Reshaping a nanobody interface against an archaeal YhbY family protein

The target is a YhbY family RNA-binding protein from a Candidatus Bathyarchaeota archaeon: MKKRTVRKTRRSQTGVEKPAVRIGKKGATDSVMKEIFKHLDKEETVKVKILRTALVDEGAENIAHKVAAATGAKIVQIRGHTFTLYLPKTAKKVFIRRSAE

The starting binder is a 125-residue nanobody: EVQLVESGGGLVQPGGSLRLSCAASGFTFSDYAMSWVRQAPGKGLEWIGRIVISISADYNPSLKSLVTISRDNSKNTLYLQMNSLRAEDTATYYCARIRVSYDYSYSPLADLAYWGQGTTVTVSS

Co-folded model of the target and the binder:
């Protein structure tokens, strides 16, 4: 029997629970994109909140798609007015530079 | 429908420079991050770098001093400038684009889904 209860799969309550970046009425500007990418580069993941003023002309899924396309990240969650992106560091790890000394 | 066509490869002497181009069609080029990847004969794929829509580039640290990625959105073209080339830079060079994924689980797959045919660079004297 499959569980039909609330699916508290998001009960992790830590790390990515609070948005690190917000998208306001100007949308996903170059400044916002750079901030998102810095979080992805450091932590492989970022949670973004879309303020109500950014939702006037388009939905959260479309905004998330534009940001993912621009950063090369995967969309791993869209919930209400937030979305979570993932960009693994595999390419960096595979090509580890020689000693910097 | 997504098409990527690399060009500009050829024979170049050690210490030389070369600029590769990637012509893009079938999608709104300016909306996508783009990558360069290379494969030396008999070797695996080596990621060179990526450029995002704000003209910010992120590079493989071992290649950063040798390469510059740029783009011209008005021409739907991605560029790779290579300098101080060595025999070990002999490879087939590919441009690539992601497929946007709506995966609700964490996946280590940041796969480049669309690839060009590649252009071959040979560094030899």
């Amino acid at each position: 029997m499959k569980k039909r209860t609330v699916r508290k799969t998001r009960r992790s309550q830590t790390g990515v629970e609070k948005p690190a970046v917000r998208i306001g009425k100007k949308g996903a500007t170059d400044s916002v994109m750079k901030e998102i990418f810095k979080h992805l580069d450091k932590e492989e993941t970022v949670k973004v909140k879309i303020l109500r003023t950014a939702l006037v002309d388009e939905g959260a899924e479309n905004i998330a798609h534009k940001v993912a396309a621009a950063t090369g990240a995967k969309i791993v969650q869209i919930r209400g007015h937030t979305f979570t992106l993932y960009l693994p560091k595999t390419a960096k790890k595979v090509f580890i530079r020689r000693s910097a000394e | 429908e997504v098409q990527l066509v690399e060009s500009g490869g050829g024979l170049v002497q050690p210490g030389g420079s070369l600029r590769l181009s990637c012509a893009a069609s079938g999608f709104t080029f300016s909306d996508y991050a783009m990558s360069w990847v290379r494969q030396a004969p008999g070797k695996g794929l080596e990621w060179i770098g990526r450029i995002v829509i704000s003209i910010s580039a992120d590079y493989n640290p071992s290649l950063k001093s040798l390469v510059t990625i740029s783009r011209d959105n008005s021409k739907n073209t991605l560029y790779l400038q290579m300098n101080s080339l060595r025999a070990e830079d002999t490879a087939t060079y590919y441009c690539a684009r992601i497929r946007v994924s709506y995966d609700y689980s964490y996946s280590p797959l940041a796969d480049l889904a669309y690839w060009g045919q590649g252009t071959t660079v040979t560094v030899s004297s």

The site combines target helices carrying Phe37, His65 and Ala68 to Ala70 with strands carrying Lys74 to Ile78 and Tyr86. At the start, the nanobody's CDR1 and CDR2 meet the helices, while CDR3 reaches across to the strands. Numbering is sequential along each chain and follows no antibody scheme.

All structures and binding effects here are computed from modelled interfaces, not measured. Each trial makes replacements in the best nanobody so far, called the template, and is compared with it.

Trial 1, p.Tyr106Asn/p.Pro108Leu in CDR3, is predicted to impair binding severely. In the template, Tyr106 rests against target Tyr86 and Pro108 just grazes target Thr90. Asparagine would give up an aromatic contact and leucine would loosen the backbone, but the variant has no reliable modelled placement, and neither replacement can be singled out.

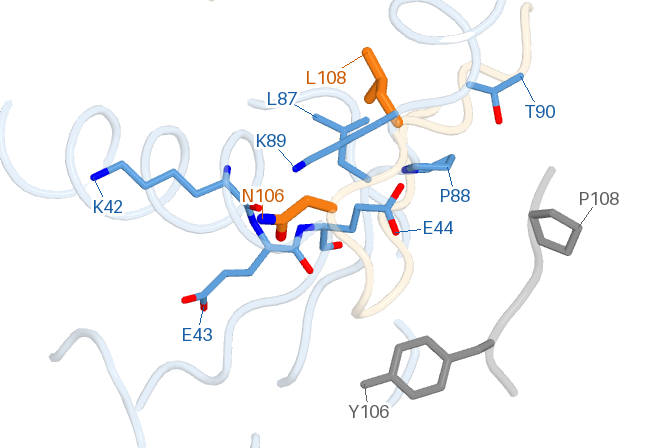
Shown on the template's pose is p.Tyr106Asn/p.Pro108Leu, with old side chains gray, new ones orange and target residues, including Leu87, Pro88 and Thr90, blue. Here and below, any dashes link polar atoms that lie close in one sampled model; the text goes by what most predictions agree on, which may be fewer bonds.

Trial 2 makes p.Ala33Arg/p.Asp103Trp, and predicted affinity decreases sharply. Ala33 in CDR1 forms a backbone hydrogen bond with target Ala69, while Asp103 in CDR3 lightly touches target Ile75 and Val76. Both new side chains are much larger and may hold the loops away from the surface, though no dependable complex emerges to confirm this.

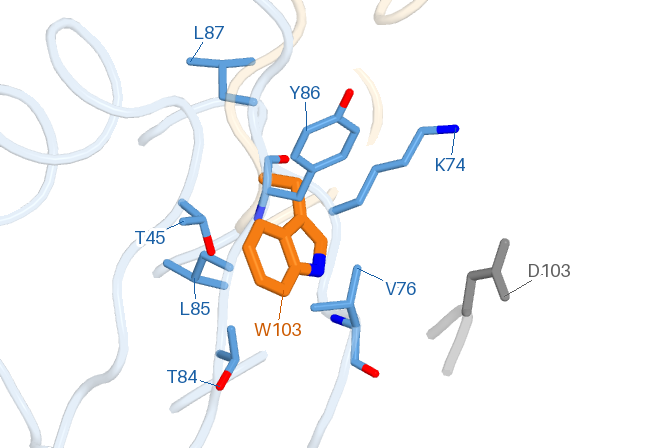
The p.Asp103Trp replacement is overlaid on the template's pose near target Lys74, Val76 and Tyr86.

Trial 3, p.Tyr32Phe/p.Asp103Ile, is expected to give a much weaker binder. The template's Tyr32, in CDR1, lies against target Ala69. Phenylalanine removes only its hydroxyl, whereas isoleucine puts a branched hydrophobic group in place of the binder's Asp103, beside the target strand. The variant's position is uncertain, so the cause stays open.

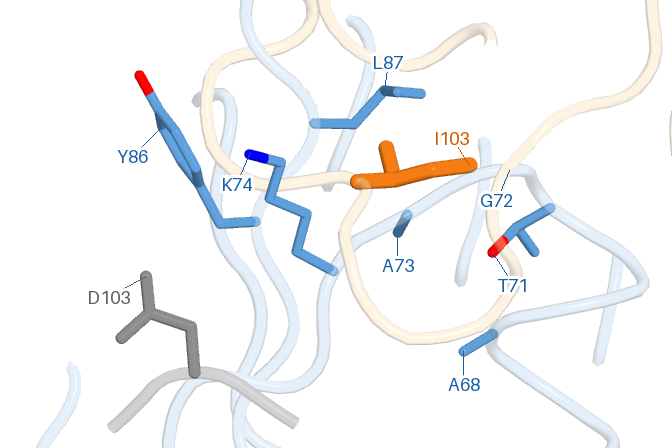
Target Gly72, Lys74 and Tyr86 surround p.Asp103Ile, drawn on the template's pose.

Trial 4, p.Ile53Leu/p.Pro108Tyr, is predicted to improve binding. In CDR2, Ile53 contacts only target Ala70, but leucine, which branches farther from the backbone, also reaches target Met33 and Lys34. In CDR3, Tyr108 trades proline's glancing contact for packing against target Lys93, whose long aliphatic stem suits an aromatic ring. The nanobody shifts, bringing its Arg50 against target Leu87 and taking its framework Glu46 off target Phe95. Either replacement could supply the gain, and both enter the template.

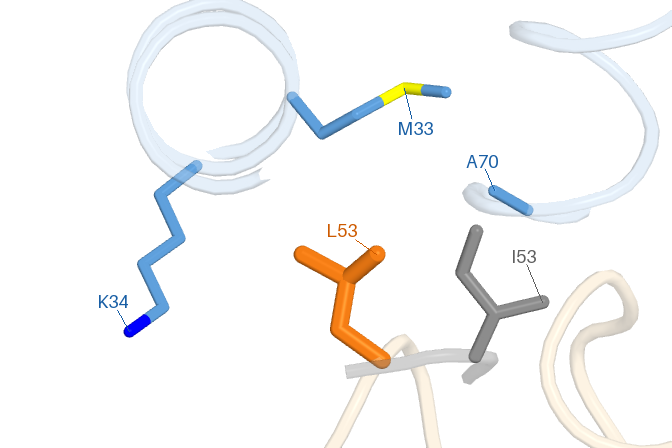
The p.Ile53Leu replacement appears with target Met33, Lys34 and Ala70.

In trial 5, p.Ser105Tyr, predicted affinity decreases greatly. The template's Ser105, in CDR3, hydrogen-bonds through its backbone to target Lys74. Tyrosine could in principle keep that bond, so the contact alone does not explain the result. The ring may be hard to accommodate in this version of the loop, for which no convincing bound arrangement is found.

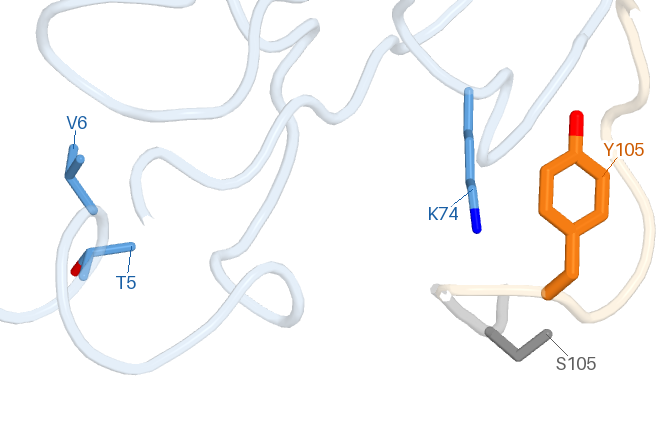
The p.Ser105Tyr replacement is shown with target Thr5, Val6 and Lys74.

Trial 6, p.Arg50Ala/p.Tyr106Trp, is expected to yield a far weaker binder. In the template, Arg50 of CDR2 leans on target Leu87, and Tyr106 now sits against target Pro88. Alanine is probably too short for the first contact and tryptophan may be too broad for the second, but the variant cannot be placed with confidence.

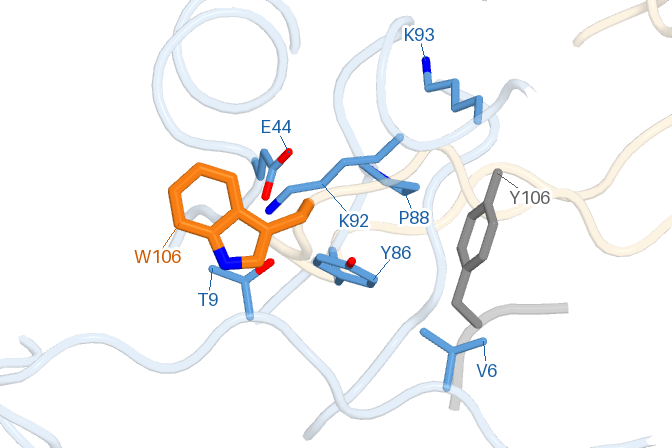
Laid onto the template's pose, p.Tyr106Trp is seen near target Tyr86, Pro88 and Lys93.

Trial 7 introduces p.Ser56Ile, and predicted affinity increases. Ser56 in CDR2 has no lasting contact with the target, whereas isoleucine packs against target Phe37. Covering an aromatic ring with a hydrophobic side chain is a plausible source of the gain, which here belongs to a single replacement. The pose also adjusts, adding a backbone hydrogen bond between binder Leu53 and target Ala70, and packing between binder Ser101 and target Lys74. Ile56 joins the template.

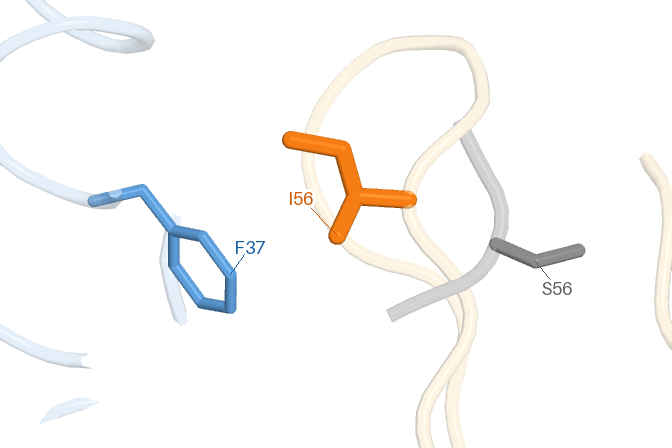
The p.Ser56Ile replacement is drawn beside target Phe37.

Trial 8, p.Ile98Trp/p.Val100Ile/p.Leu112Tyr, all in CDR3, is predicted to impair binding. Binder Trp98 settles on target Gly72, which isoleucine only brushed. Binder Ile100 keeps valine's contacts with target His65, Ala68 and Ala69 but loses target Ile75. Binder Tyr112 still touches target Ile96, yet lacks leucine's backbone hydrogen bond with target Arg97. The added bulk seems to cost more than it earns, although the three effects cannot be separated.

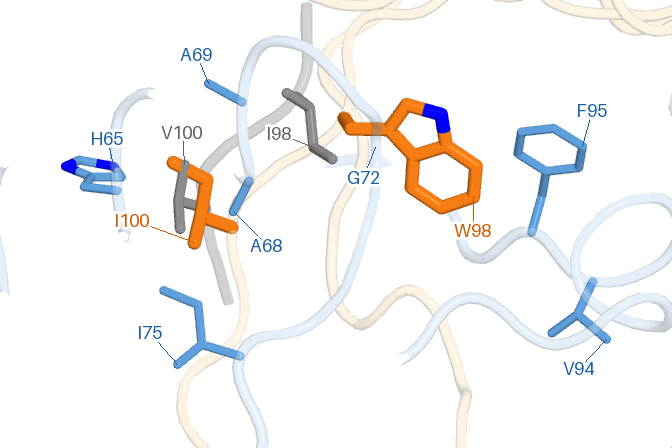
The p.Ile98Trp/p.Val100Ile replacements appear with target His65, Ala68, Ala69, Gly72 and Ile75.

Trial 9, p.Asp31Ala, leaves predicted affinity essentially unchanged. This CDR1 position bonds to target Ala70 backbone to backbone, and alanine does so just as aspartate does. The carboxylate therefore appears dispensable. The template stays as it is.

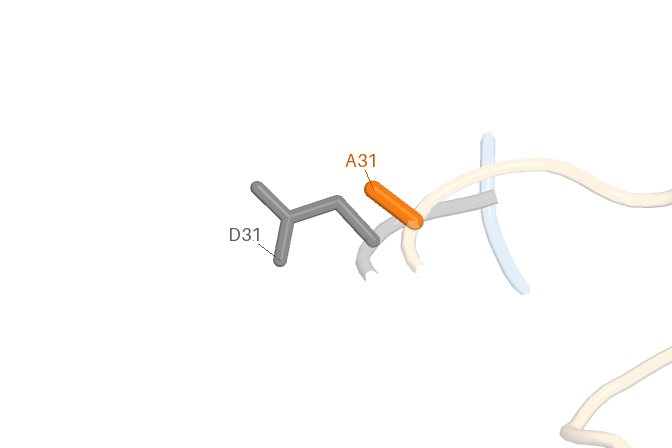
The p.Asp31Ala replacement is shown with no target residue near enough to draw.

Trial 10, p.Ala33Trp/p.Tyr59Ser/p.Tyr106Ala, is predicted to impair binding heavily. Tryptophan may crowd the close backbone approach of binder Ala33 to target Ala69, and trimming binder Tyr106 removes a ring that lies on target Val76 and Tyr86. Tyr59 in CDR2 has no consistent target contact to lose. Without a trustworthy model of the bound variant, these explanations remain inferences.

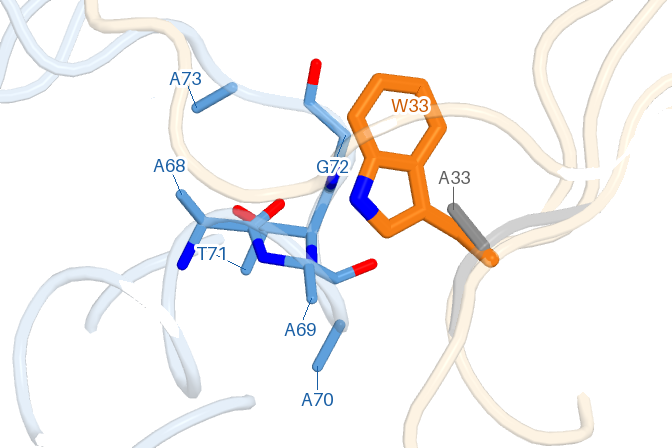
On the template's pose, p.Ala33Trp is displayed beside target Ala68 through Ala73.

With trial 11, p.Ser54Gly/p.Asp103Gly, predicted affinity stays about the same. Position 54 in CDR2 makes no stable contact either way. Binder Gly103 keeps the backbone hydrogen bond with target Ile75 but gives up aspartate's packing and salt bridge with target Lys74. As the pose moves, binder Asp58 forms a salt bridge with target Lys93, and binder Tyr102 and Tyr106 hydrogen-bond to target Glu61 and the target Gly72 backbone, respectively. Binder Ser101 and Leu109 lose their packing on target Lys74 and Arg97. Gains and losses apparently cancel, and the template is retained.

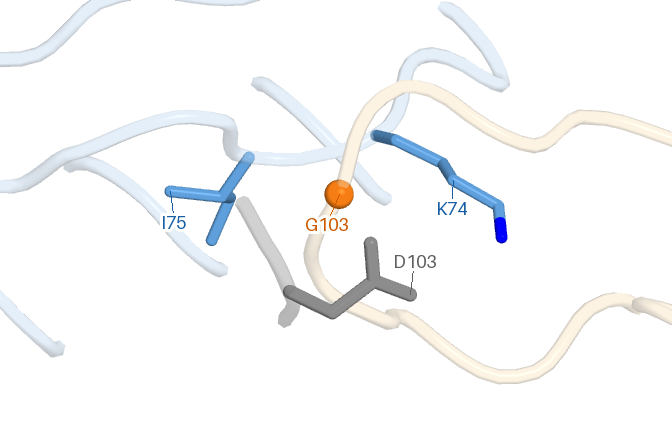
The p.Asp103Gly replacement is pictured with target Lys74 and Ile75.

Trial 12 repeats p.Ser105Tyr, now with Ile56 in the template, and the variant is expected to be a much weaker binder. Here binder Ser105 hydrogen-bonds to target Lys74 through both backbone and side chain. Tyrosine's far more distant hydroxyl is unlikely to reproduce the side-chain bond, and again no reliable complex results.

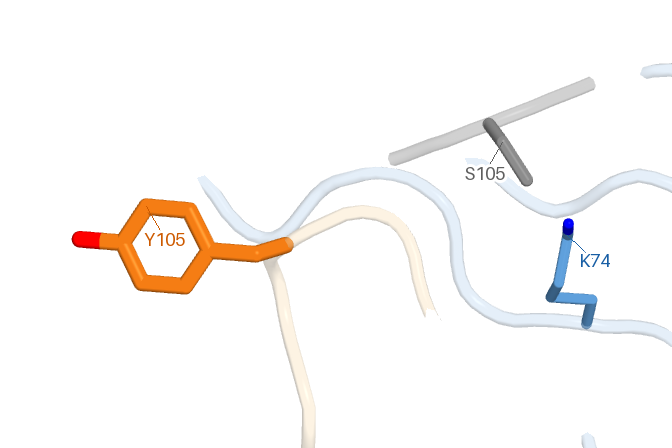
Target Lys74 is shown beside p.Ser105Tyr, superimposed on the template's pose.

Trial 13 combines p.Ala33Phe/p.Leu53Thr/p.Tyr106Phe, and predicted affinity decreases steeply. The binder again carries a bulky residue at 33, next to target Ala69. Threonine offers less hydrophobic surface than Leu53 presents to target Met33, Lys34 and Ala70, while phenylalanine keeps the ring that meets target Val76 and Tyr86 but drops the hydroxyl. The binding geometry is unresolved, and any of the three could contribute.

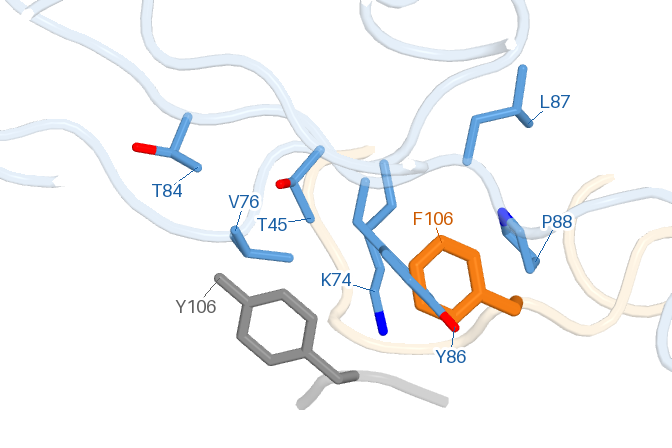
The p.Tyr106Phe replacement is set on the template's pose among target Lys74, Val76, Tyr86 and Pro88.

Trial 14, p.Ala110Ser in CDR3, is predicted to impair binding drastically. The template's Ala110 makes backbone hydrogen bonds with target Phe95 and Arg97. A hydroxyl might compete for those bonds or sit poorly beside this partly hydrophobic target loop. The variant has no well-defined placement, however, and the contacts do not account for so large an effect.

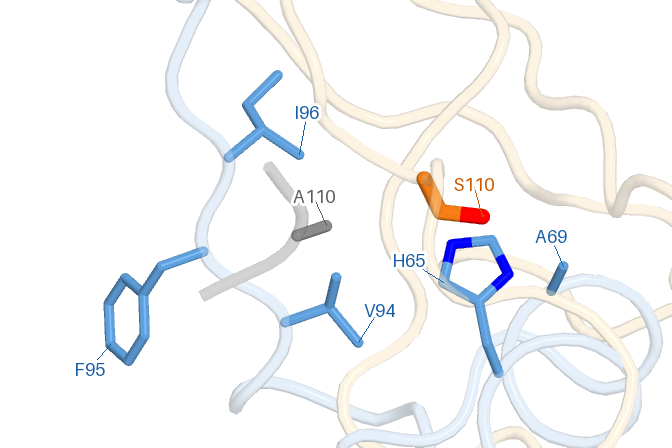
Overlaid on the template's pose, p.Ala110Ser lies near target Val94, Phe95 and Ile96.

Trial 15, p.Asp31Ala/p.Asp103Gly/p.Ser105Tyr, is expected to give a stronger binder. All three positions keep their backbone hydrogen bonds, to target Ala70, Ile75 and Lys74 respectively, although the side-chain bonds from binder Asp103 and Ser105 to target Lys74 disappear. The nanobody repositions so that its Tyr102 hydrogen-bonds to target Glu61 and His65, and its Tyr106 to the backbone of target Gly72. Binder Ser101 and Leu109 cease packing against target Lys74 and Arg97.

Context matters here: Tyr105 alone is twice strongly disfavored, and the earlier variants carrying Ala31 or Gly103 are neutral. One reading is that glycine gives CDR3 the freedom to accommodate the tyrosine, but no variant tests that pair without Ala31. All three replacements pass into the template.

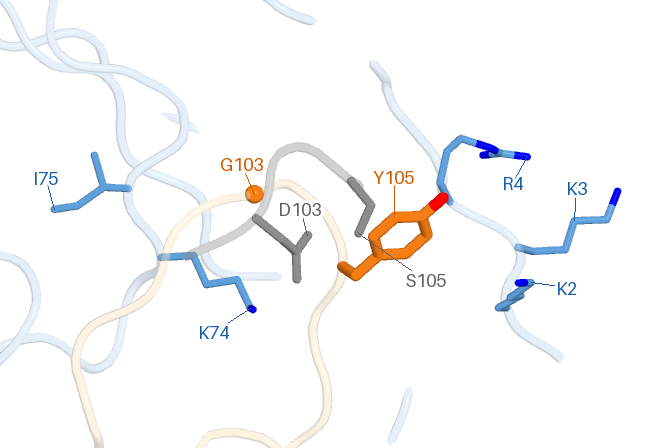
The p.Asp103Gly/p.Ser105Tyr replacements are shown with target Lys2, Lys3, Arg4, Lys74 and Ile75.

In trial 16, p.Tyr108Ala, predicted affinity decreases by a wide margin. The template's Tyr108 lies against target Thr90 and Lys93, a surface that a methyl group is unlikely to span. Although the variant yields no dependable pose, this single replacement suggests that the large side chain is an important support.

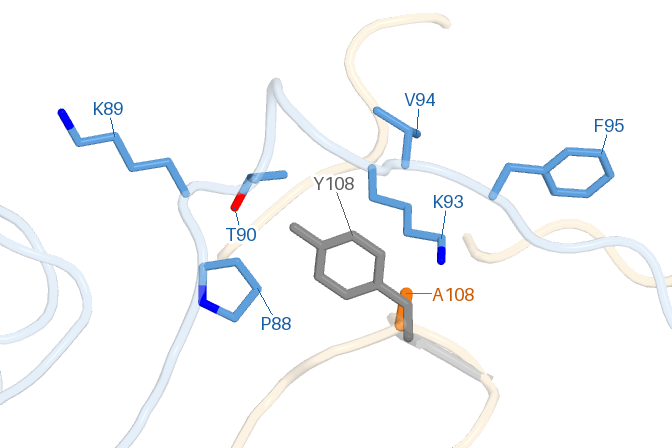
The p.Tyr108Ala replacement is mapped onto the template's pose near target Thr90, Lys93 and Phe95.

The best design overall comes from trial 15 and is expected to be a far stronger binder than the starting nanobody. It carries p.Asp31Ala/p.Ile53Leu/p.Ser56Ile/p.Asp103Gly/p.Ser105Tyr/p.Pro108Tyr, and its interface is modelled with confidence.

Its sequence is: EVQLVESGGGLVQPGGSLRLSCAASGFTFSAYAMSWVRQAPGKGLEWIGRIVLSIIADYNPSLKSLVTISRDNSKNTLYLQMNSLRAEDTATYYCARIRVSYGYYYSYLADLAYWGQGTTVTVSS

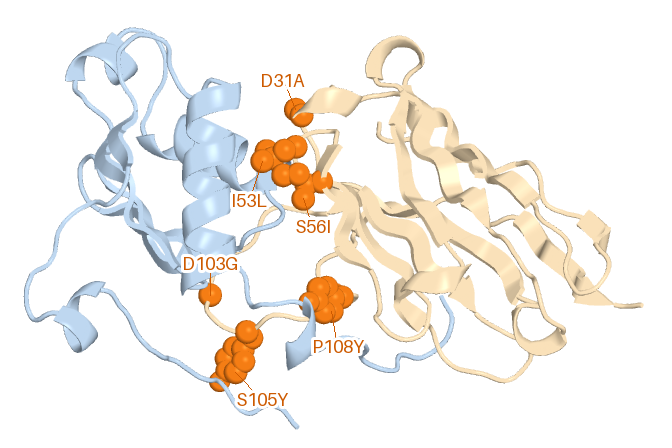
The whole final complex is shown with the target pale blue, the binder pale orange and the side chains that differ from the start as orange spheres.

Against this target, the predictions favor hydrophobic CDR2 side chains on the helical patch around target Met33 and Phe37, supplied by binder Val52, Leu53 and Ile56. They also favor close backbone pairing, from binder positions 31, 33 and 53 to target Ala69 and Ala70, and from binder 101 and 103 to target Ile75. In CDR3, the preferred design has a compact Val100 bridging helix and strand, Tyr102 bonding to target Glu61 and His65, Tyr106 covering target Tyr86 to Pro88, and Tyr108 against target Thr90 and Lys93. Target Lys74 finds polar partners in binder Ser101, Asp111 and the Tyr105 backbone.

The predictions argue against cutting binder Tyr108 down to alanine, putting serine at 110, or introducing Tyr105 without its accompanying replacements. Bulky residues at binder positions 33 and 103, enlargement of 98, 100 and 112 together, and replacement of Tyr106 also look unfavorable, with less certainty because those changes are only ever tested in combinations.